The target was 3-hydroxyanthranilic acid dioxygenase from Haploplasma.

Target sequence: MKLIETYEYNNEGYLKLFSYKEWRIAMLNYIDELDINNINHVEAHQETDEVFVLLEGKCQMILYCSERSEFEIVNLEKNKIYNIPSGVYHNHTLSNDAKVLIVEQENTDSLNSIRKYFTTEEKQKLYEIWRIKNEV

Starting nanobody, numbered sequentially along the chain: EVQLVESGGGLVQPGGSLRLSCAASDYTFSSYSFGWYRQAPGKGREFVAAIYPGGSTSYADSVKGRFTISRDNSKNTVYLQMNSLRAEDTAVYYCAAEHERRPNKLYWGQGTQVTVSS

Predicted complex (target, then binder):
């Protein structure tokens, strides 16, 4: 038995690395589903916060306030810890070289989350915000 | 890419039971989470139940105690056992799947009609 366990993940997509009690640690790398042109929804996890830590590349957090019907985009920075509280609608885009550490409760995915698909107008509004954010 | 085909819908009286099946066309079946959603006329799709690769489950409050989701990895099939059916359970029921490695992408079946009426 090793005294220290080491985990890494260099393939595409999401991988659960390990769990302790209710919490799991996962890695999220680029997949085509996380390109802005393929983002057509946001979702809210009802039973967990979700922590994001950018390790490499770029990650943009997409946030949606249902009360105001407004989007916000936050560019994640290295060396910061971002917590999405339970019930907050979010999604994200990744650059091709992105590596993101995720901490969240076990047994959380899209199937037990509340998902909101964009109307045509909402998708256009999101894309305008995204374009402005990326032109600077 | 997984393809999903639902079956087992039909007409049933209140208090009755039905068992829905969802056949999946991907030999990596064990790496998917599966769920059931339903859509009543004029309403959005609503979550019913989910089962994860490890076998744990979750349910909407409206169906807890009446519905049971299960999976048989040897048959690449997901089931929804629906007991004590009520008129408000009338809907088209859709099977959904998400691969554990590819968040954001949900795959959907074509749906099967369940009608609960006396």
């Amino acid at each position: 038995m090793k005294l220290i366990e080491t985990y890494e993940y260099n393939n595409e997509g999401y991988l659960k690395l390990f769990s302790y009690k209710e919490w799991r640690i996962a890695m999220l790398n680029y997949i085509d589903e996380l390109d802005i042109n393929n983002i057509n929804h946001v979702e809210a996890h009802q039973e967990t916060d979700e922590v994001f830590v950018l390790l490499e590349g770029k990650c943009q957090m997409i946030l949606y306030c249902s009360e105001r019907s407004e989007f916000e985009i936050v560019n994640l920075e290295k060396n910061k810890i971002y917590n999405i509280p339970s019930g907050v609608y979010h999604n994200h885009t990744l650059s091709n070289d992105a590596k993101v550490l995720i901490v969240e409760q076990e047994n959380t995915d899209s199937l037990n989350s509340i998902r909101k698909y964009f109307t045509t107008e909402e998708k256009q509004k999101l894309y305008e915000i995204w374009r402005i954010k990326n032109e600077v | 890419e997984v393809q999903l085909v639902e079956s087992g819908g039909g007409l049933v009286q209140p208090g009755g039971s039905l068992r829905l099946s969802c056949a999946a066309s991907d030999y990596t079946f064990s790496s998917y989470s599966f769920g059931w959603y339903r859509q009543a006329p004029g309403k959005g799709r609503e979550f019913v139940a989910a089962i994860y690769p490890g076998g744990s489950t979750s349910y909407a409050d409206s169906v807890k105690g009446r519905f049971t989701i299960s999976r048989d990895n040897s048959k690449n099939t997901v089931y929804l056992q629906m007991n004590s059916l009520r008129a408000e359970d009338t809907a088209v029921y859709y099977c959904a799947a998400e691969h554990e490695r590819r968040p954001n992408k949900l795959y959907w079946g074509q749906g099967t009609q369940v009608t609960v009426s006396s």

Every structure and binding effect described here was computed, and none was measured.

## Step 1: Y52->K + E98->D

The binder's Y52, in CDR2, lay against target N107 and D109 and hydrogen-bonded to N112. E98, in CDR3, hydrogen-bonded to target S110, close to the like charge of D109. The pair ranked far worse than the start. No reliable pose emerged, and the effects of the two substitutions could not be separated.

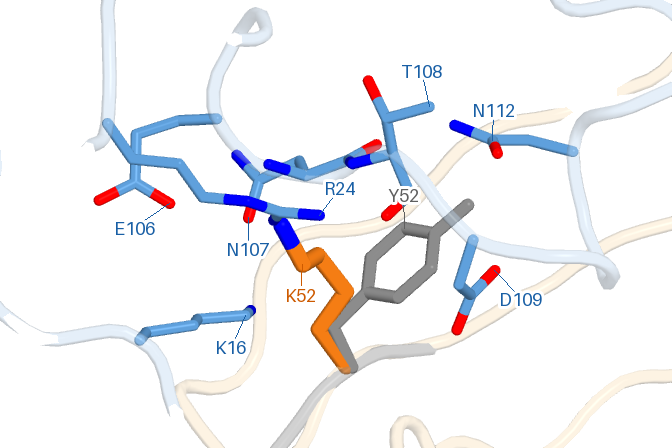
Y52->K overlaid on the earlier pose near target N107, D109 and N112, with the old side chain gray, the new one orange and target residues blue. Throughout, dashed lines are the polar contacts of just the one model drawn; only those that persist from model to model count as bonds in the text.

## Step 2: E100->W

E100, in CDR3, only grazed target Y14. With tryptophan there, the design ranked worse. Its placement was uncertain, leaving no contacts to explain why.

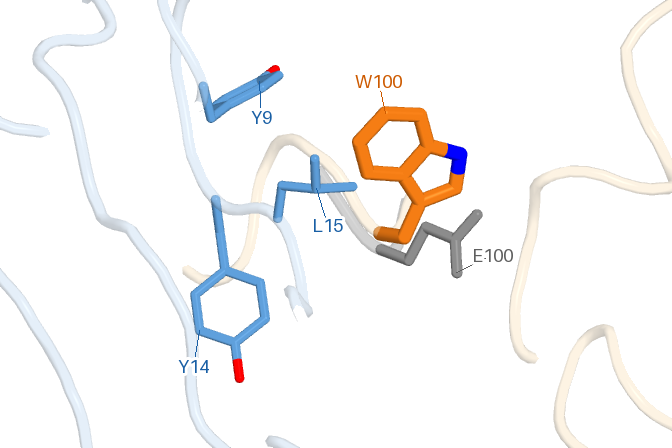
E100->W with target Y9, Y14 and L15.

## Step 3: P103->A

P103, in CDR3, rested on target Y14 and I31. Alanine was predicted to be harmful. The model settled on no dependable pose, but proline restricts the backbone, so removing it may have loosened the loop.

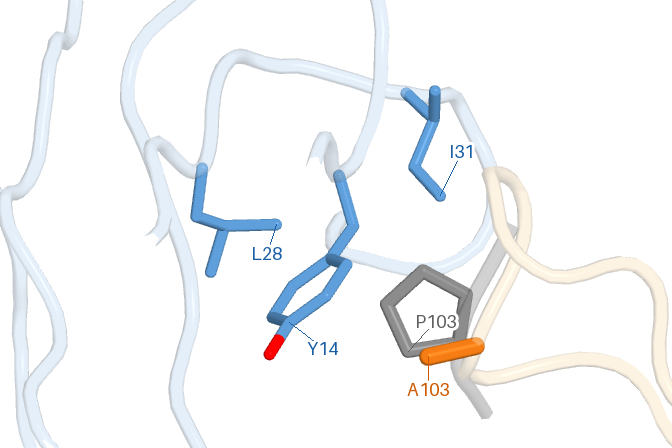
P103->A overlaid on the earlier pose near target Y14, L28 and I31.

## Step 4: Y52->W

Tryptophan replaced the tyrosine that touched target N107, D109 and N112. The modelled interface improved, making this the current lead. W52 packed against all three and hydrogen-bonded to D109 instead of N112, while binder K105 lost contact with target E33. The indole probably suited this polar loop by combining a broad face with a hydrogen-bond donor.

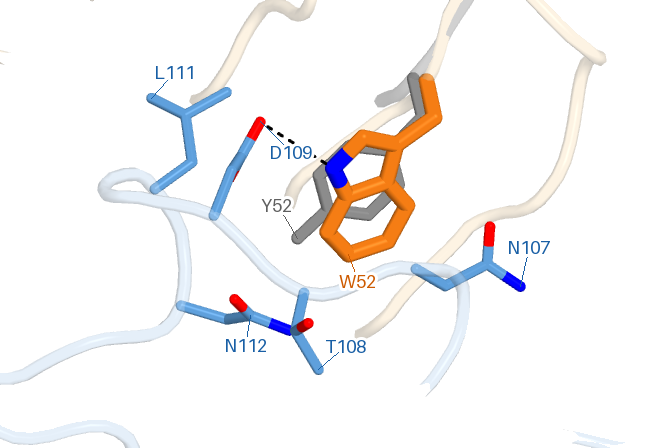
Y52->W with target N107, D109 and N112.

## Step 5: L106->D

In the current lead, CDR3's L106 leaned on target S110 and R115. The aspartate variant ranked far worse, even though D106 formed a salt bridge with R115 and a hydrogen bond to target Y117. Leucine's packing disappeared, along with binder P103's contact with I31 and binder N104's backbone bond to R115. The new polar contacts apparently could not repay those losses and the cost of stripping water from a carboxylate.

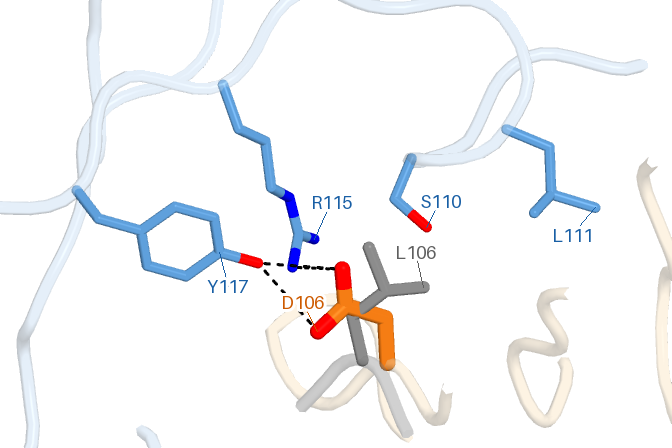
L106->D with target S110, R115 and Y117.

## Step 6: W52->N

W52 covered target N107, D109 and N112 and donated a hydrogen bond to D109. With asparagine, the modelled interface deteriorated sharply. No trustworthy pose remained. Asparagine can also donate hydrogen bonds, but it presumably lacked the ring's reach and surface.

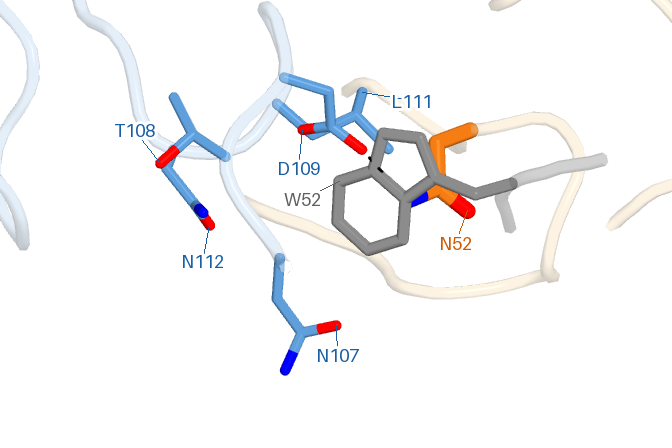
W52->N with target N107, D109 and N112.

## Step 7: W52->R

Arginine next replaced the same tryptophan over target N107, D109 and N112. It ranked worse than the current lead. R52 made a salt bridge with D109 and a hydrogen bond to the N107 backbone, but the ring's packing was gone and several CDR3 contacts shifted. Aromatic coverage seemed to matter more here than complementary charge.

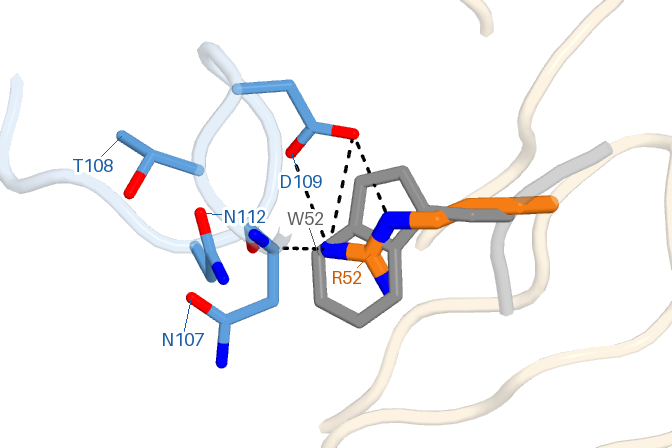
W52->R with target N107, D109 and N112.

## Step 8: A96->V

A96, at the base of CDR3, scarcely reached target L111. Valine was predicted to be helpful and joined W52 in the current lead. V96 packed against L111, probably filling a small gap beside a leucine already flanked by binder S33, F47 and A50.

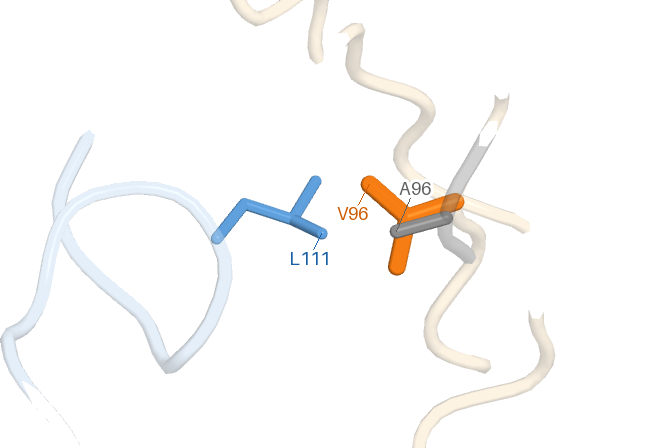
A96->V with target L111.

## Step 9: R102->M

R102, in CDR3, formed salt bridges with target E12 and E33 and lay along I31. Methionine ranked far worse. M102 kept the I31 contact but neither salt bridge, suggesting that a nonpolar chain alone could not satisfy this acidic patch.

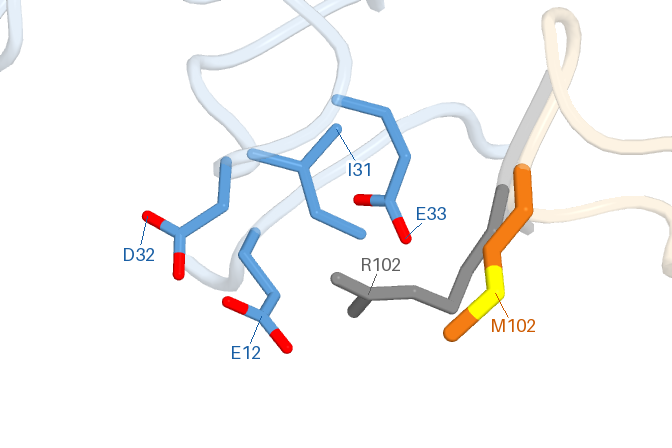
R102->M with target E12, I31 and E33.

## Step 10: S33->T

S33, in CDR1, hydrogen-bonded to target D109 and touched L111. The modelled interface deteriorated with threonine. T33 still met L111, but the bond to D109 vanished, as did binder A50's contact with L111. The extra methyl may have crowded the site and turned the hydroxyl away.

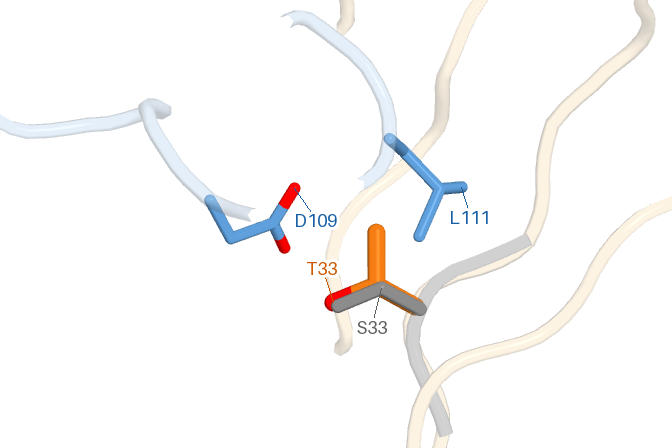
S33->T with target D109 and L111.

## Step 11: R102->Q

Glutamine replaced the arginine that paired with target E12 and E33 and rested on I31. The substitution was predicted to be very harmful. Q102 only brushed I31 and E33, so polarity apparently counted for little without a firm contact to the acidic patch.

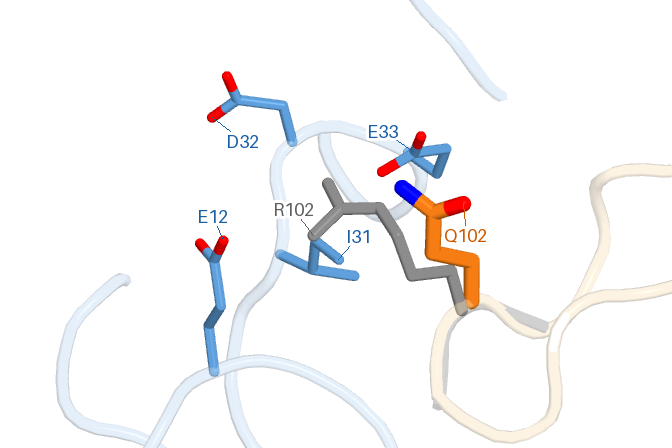
R102->Q with target E12, I31 and E33.

## Step 12: R102->H

Histidine was then placed at that arginine's position, among target E12, I31 and E33. The ranking was essentially unchanged, and the current lead kept R102. H102 packed against I31 and E33 and hydrogen-bonded to E33, while binder N104 also gained contacts with E33. A salt bridge therefore seemed dispensable if the side chain both packed and bonded to E33, which neither methionine nor glutamine had managed.

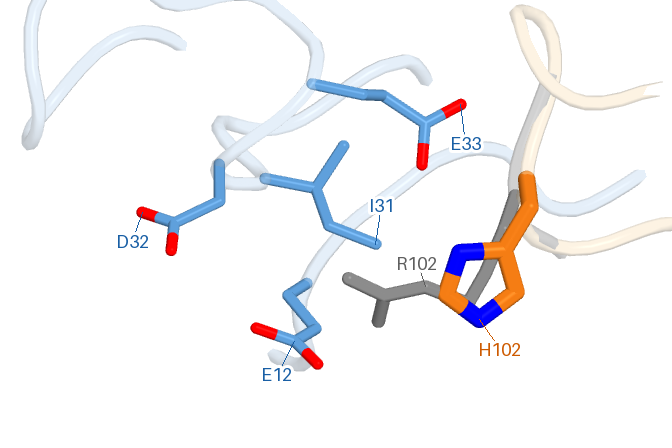
R102->H with target E12, I31 and E33.

## Step 13: A50->L

A50, in CDR2, sat against target L111. Leucine ranked worse. L50 reached both L111 and N112, and binder E98 and L106 gained contact with L111, but binder S33 lost it. The larger side chain may have nudged the target leucine out of an already snug fit.

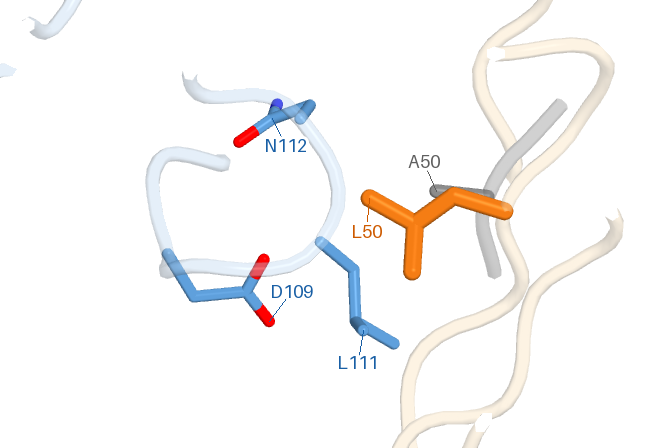
A50->L with target L111 and N112.

## Step 14: E98->Q

E98 packed against target S110 and hydrogen-bonded to its side chain and backbone, with the negative charge of D109 nearby. Glutamine improved the modelled interface and entered the current lead. Q98 preserved the S110 contacts without the charge, so relief of repulsion was the likely reason. CDR3 also resettled: R102 lost its salt bridge to target E12, P103 exchanged Y14 and I31 for L34, and N104 engaged E33.

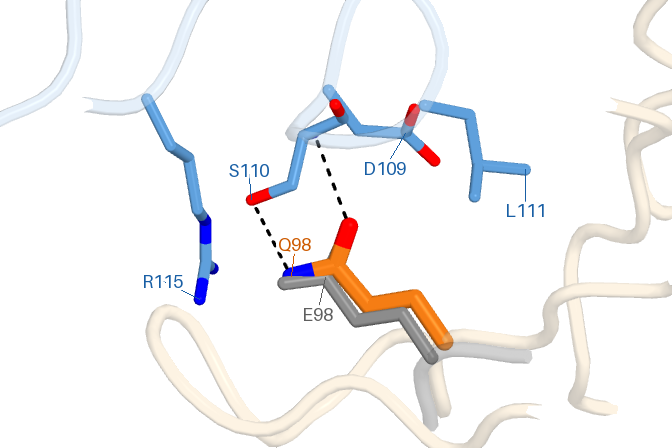
E98->Q with target D109 and S110.

## Step 15: P103->E

P103 now rested on target L34. The glutamate variant ranked far worse. E103 touched target L28, hydrogen-bonded to H92 and made backbone hydrogen bonds with E33, S110 and R115, gains that did not explain the result. As with alanine, losing proline's rigidity may have been costly, and a charge among nonpolar and acidic neighbours could have added to the penalty.

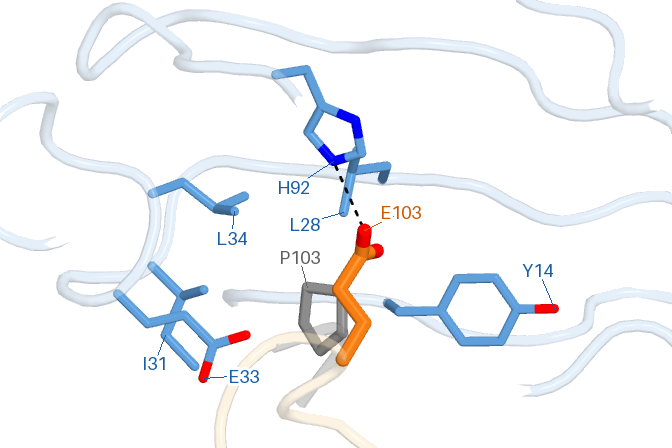
P103->E with target L28, E33, L34 and H92.

## Step 16: S56->N

S56, in CDR2, hydrogen-bonded to target N107. Asparagine was predicted to be harmless but no better, so serine stayed. N56 kept the bond and added some packing against N107, suggesting that either small polar residue could serve.

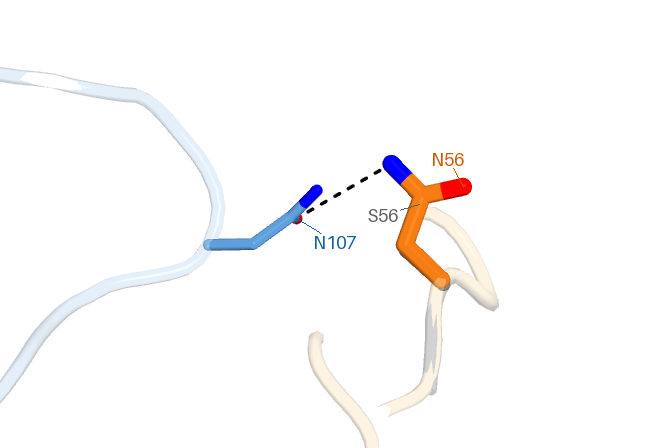
S56->N with target N107.

## Step 17: N104->T

N104, in CDR3, lay against target E33 and H41, hydrogen-bonded to N91 and made backbone bonds with E33 and R115. With threonine, the design ranked worse. T104 retained the E33 packing and the R115 bond but lost the rest, and new salt bridges from binder R102 to E12 and D32 did not compensate. The shorter, branched side chain probably could not reach H41 and N91.

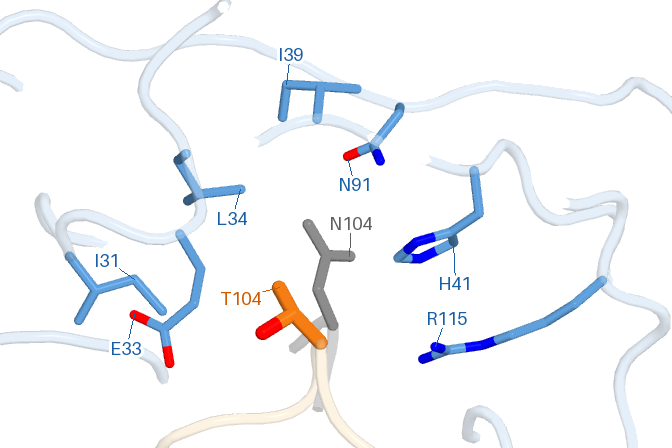
N104->T with target E33, H41, N91 and R115.

## Step 18: F34->G + E100->Y

F34, in CDR1, hardly touched target L111, and E100 was just as marginal against Y14. Together the substitutions ranked better and became the current lead. G34 remained at the fringe of L111, whereas Y100 packed against target L15. Binder R101 gained contact with G13, and P103 left L34. The new packing may have helped, but neither substitution was tested alone, and tryptophan's result in step 2 argued against a general preference for aromatics at position 100.

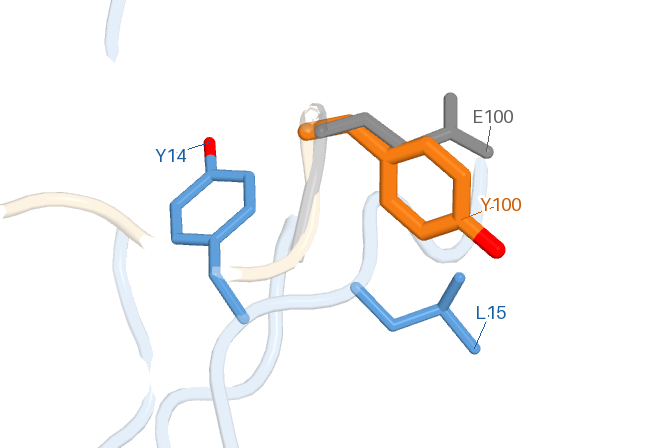
E100->Y with target Y14 and L15.

## The resulting design and what the target favors

The best design overall carried F34->G + Y52->W + A96->V + E98->Q + E100->Y. It ranked far better than the start, with a confidently predicted interface.

Final sequence: EVQLVESGGGLVQPGGSLRLSCAASDYTFSSYSGGWYRQAPGKGREFVAAIWPGGSTSYADSVKGRFTISRDNSKNTVYLQMNSLRAEDTAVYYCVAQHYRRPNKLYWGQGTQVTVSS

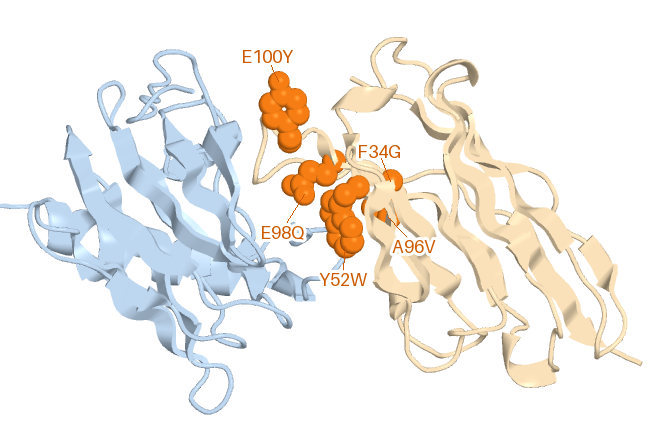
The whole final complex, with the target pale blue, the binder pale orange and side chains differing from the start as orange spheres.

The predictions favored a close fit around the target loop from N107 to N112. Target L111 was best enclosed by binder V96, F47 and the small A50 and S33, with Y37 bonding to its backbone. Target D109 suited hydrogen bonds from S33 and the broad ring of W52. Target S110 suited neutral Q98, and N107 accepted serine or asparagine at binder position 56.

Along the rest of CDR3, the models favored arginine or histidine at 102 to engage target I31 and E33, proline at 103, asparagine at 104 to reach H41 and N91, and leucine at 106 against S110 and R115. Binder R101 paired with target Y14 backbone to backbone, and Y100 lay on L15, though its benefit was seen only together with G34.

The predictions argued against extra bulk at binder positions 33 and 50, negative charge at 98, 103 or 106, and side chains at 102 that fail to bond to the acidic patch. They also disfavored trading packing for a salt bridge, which ranked worse at both 52 and 106.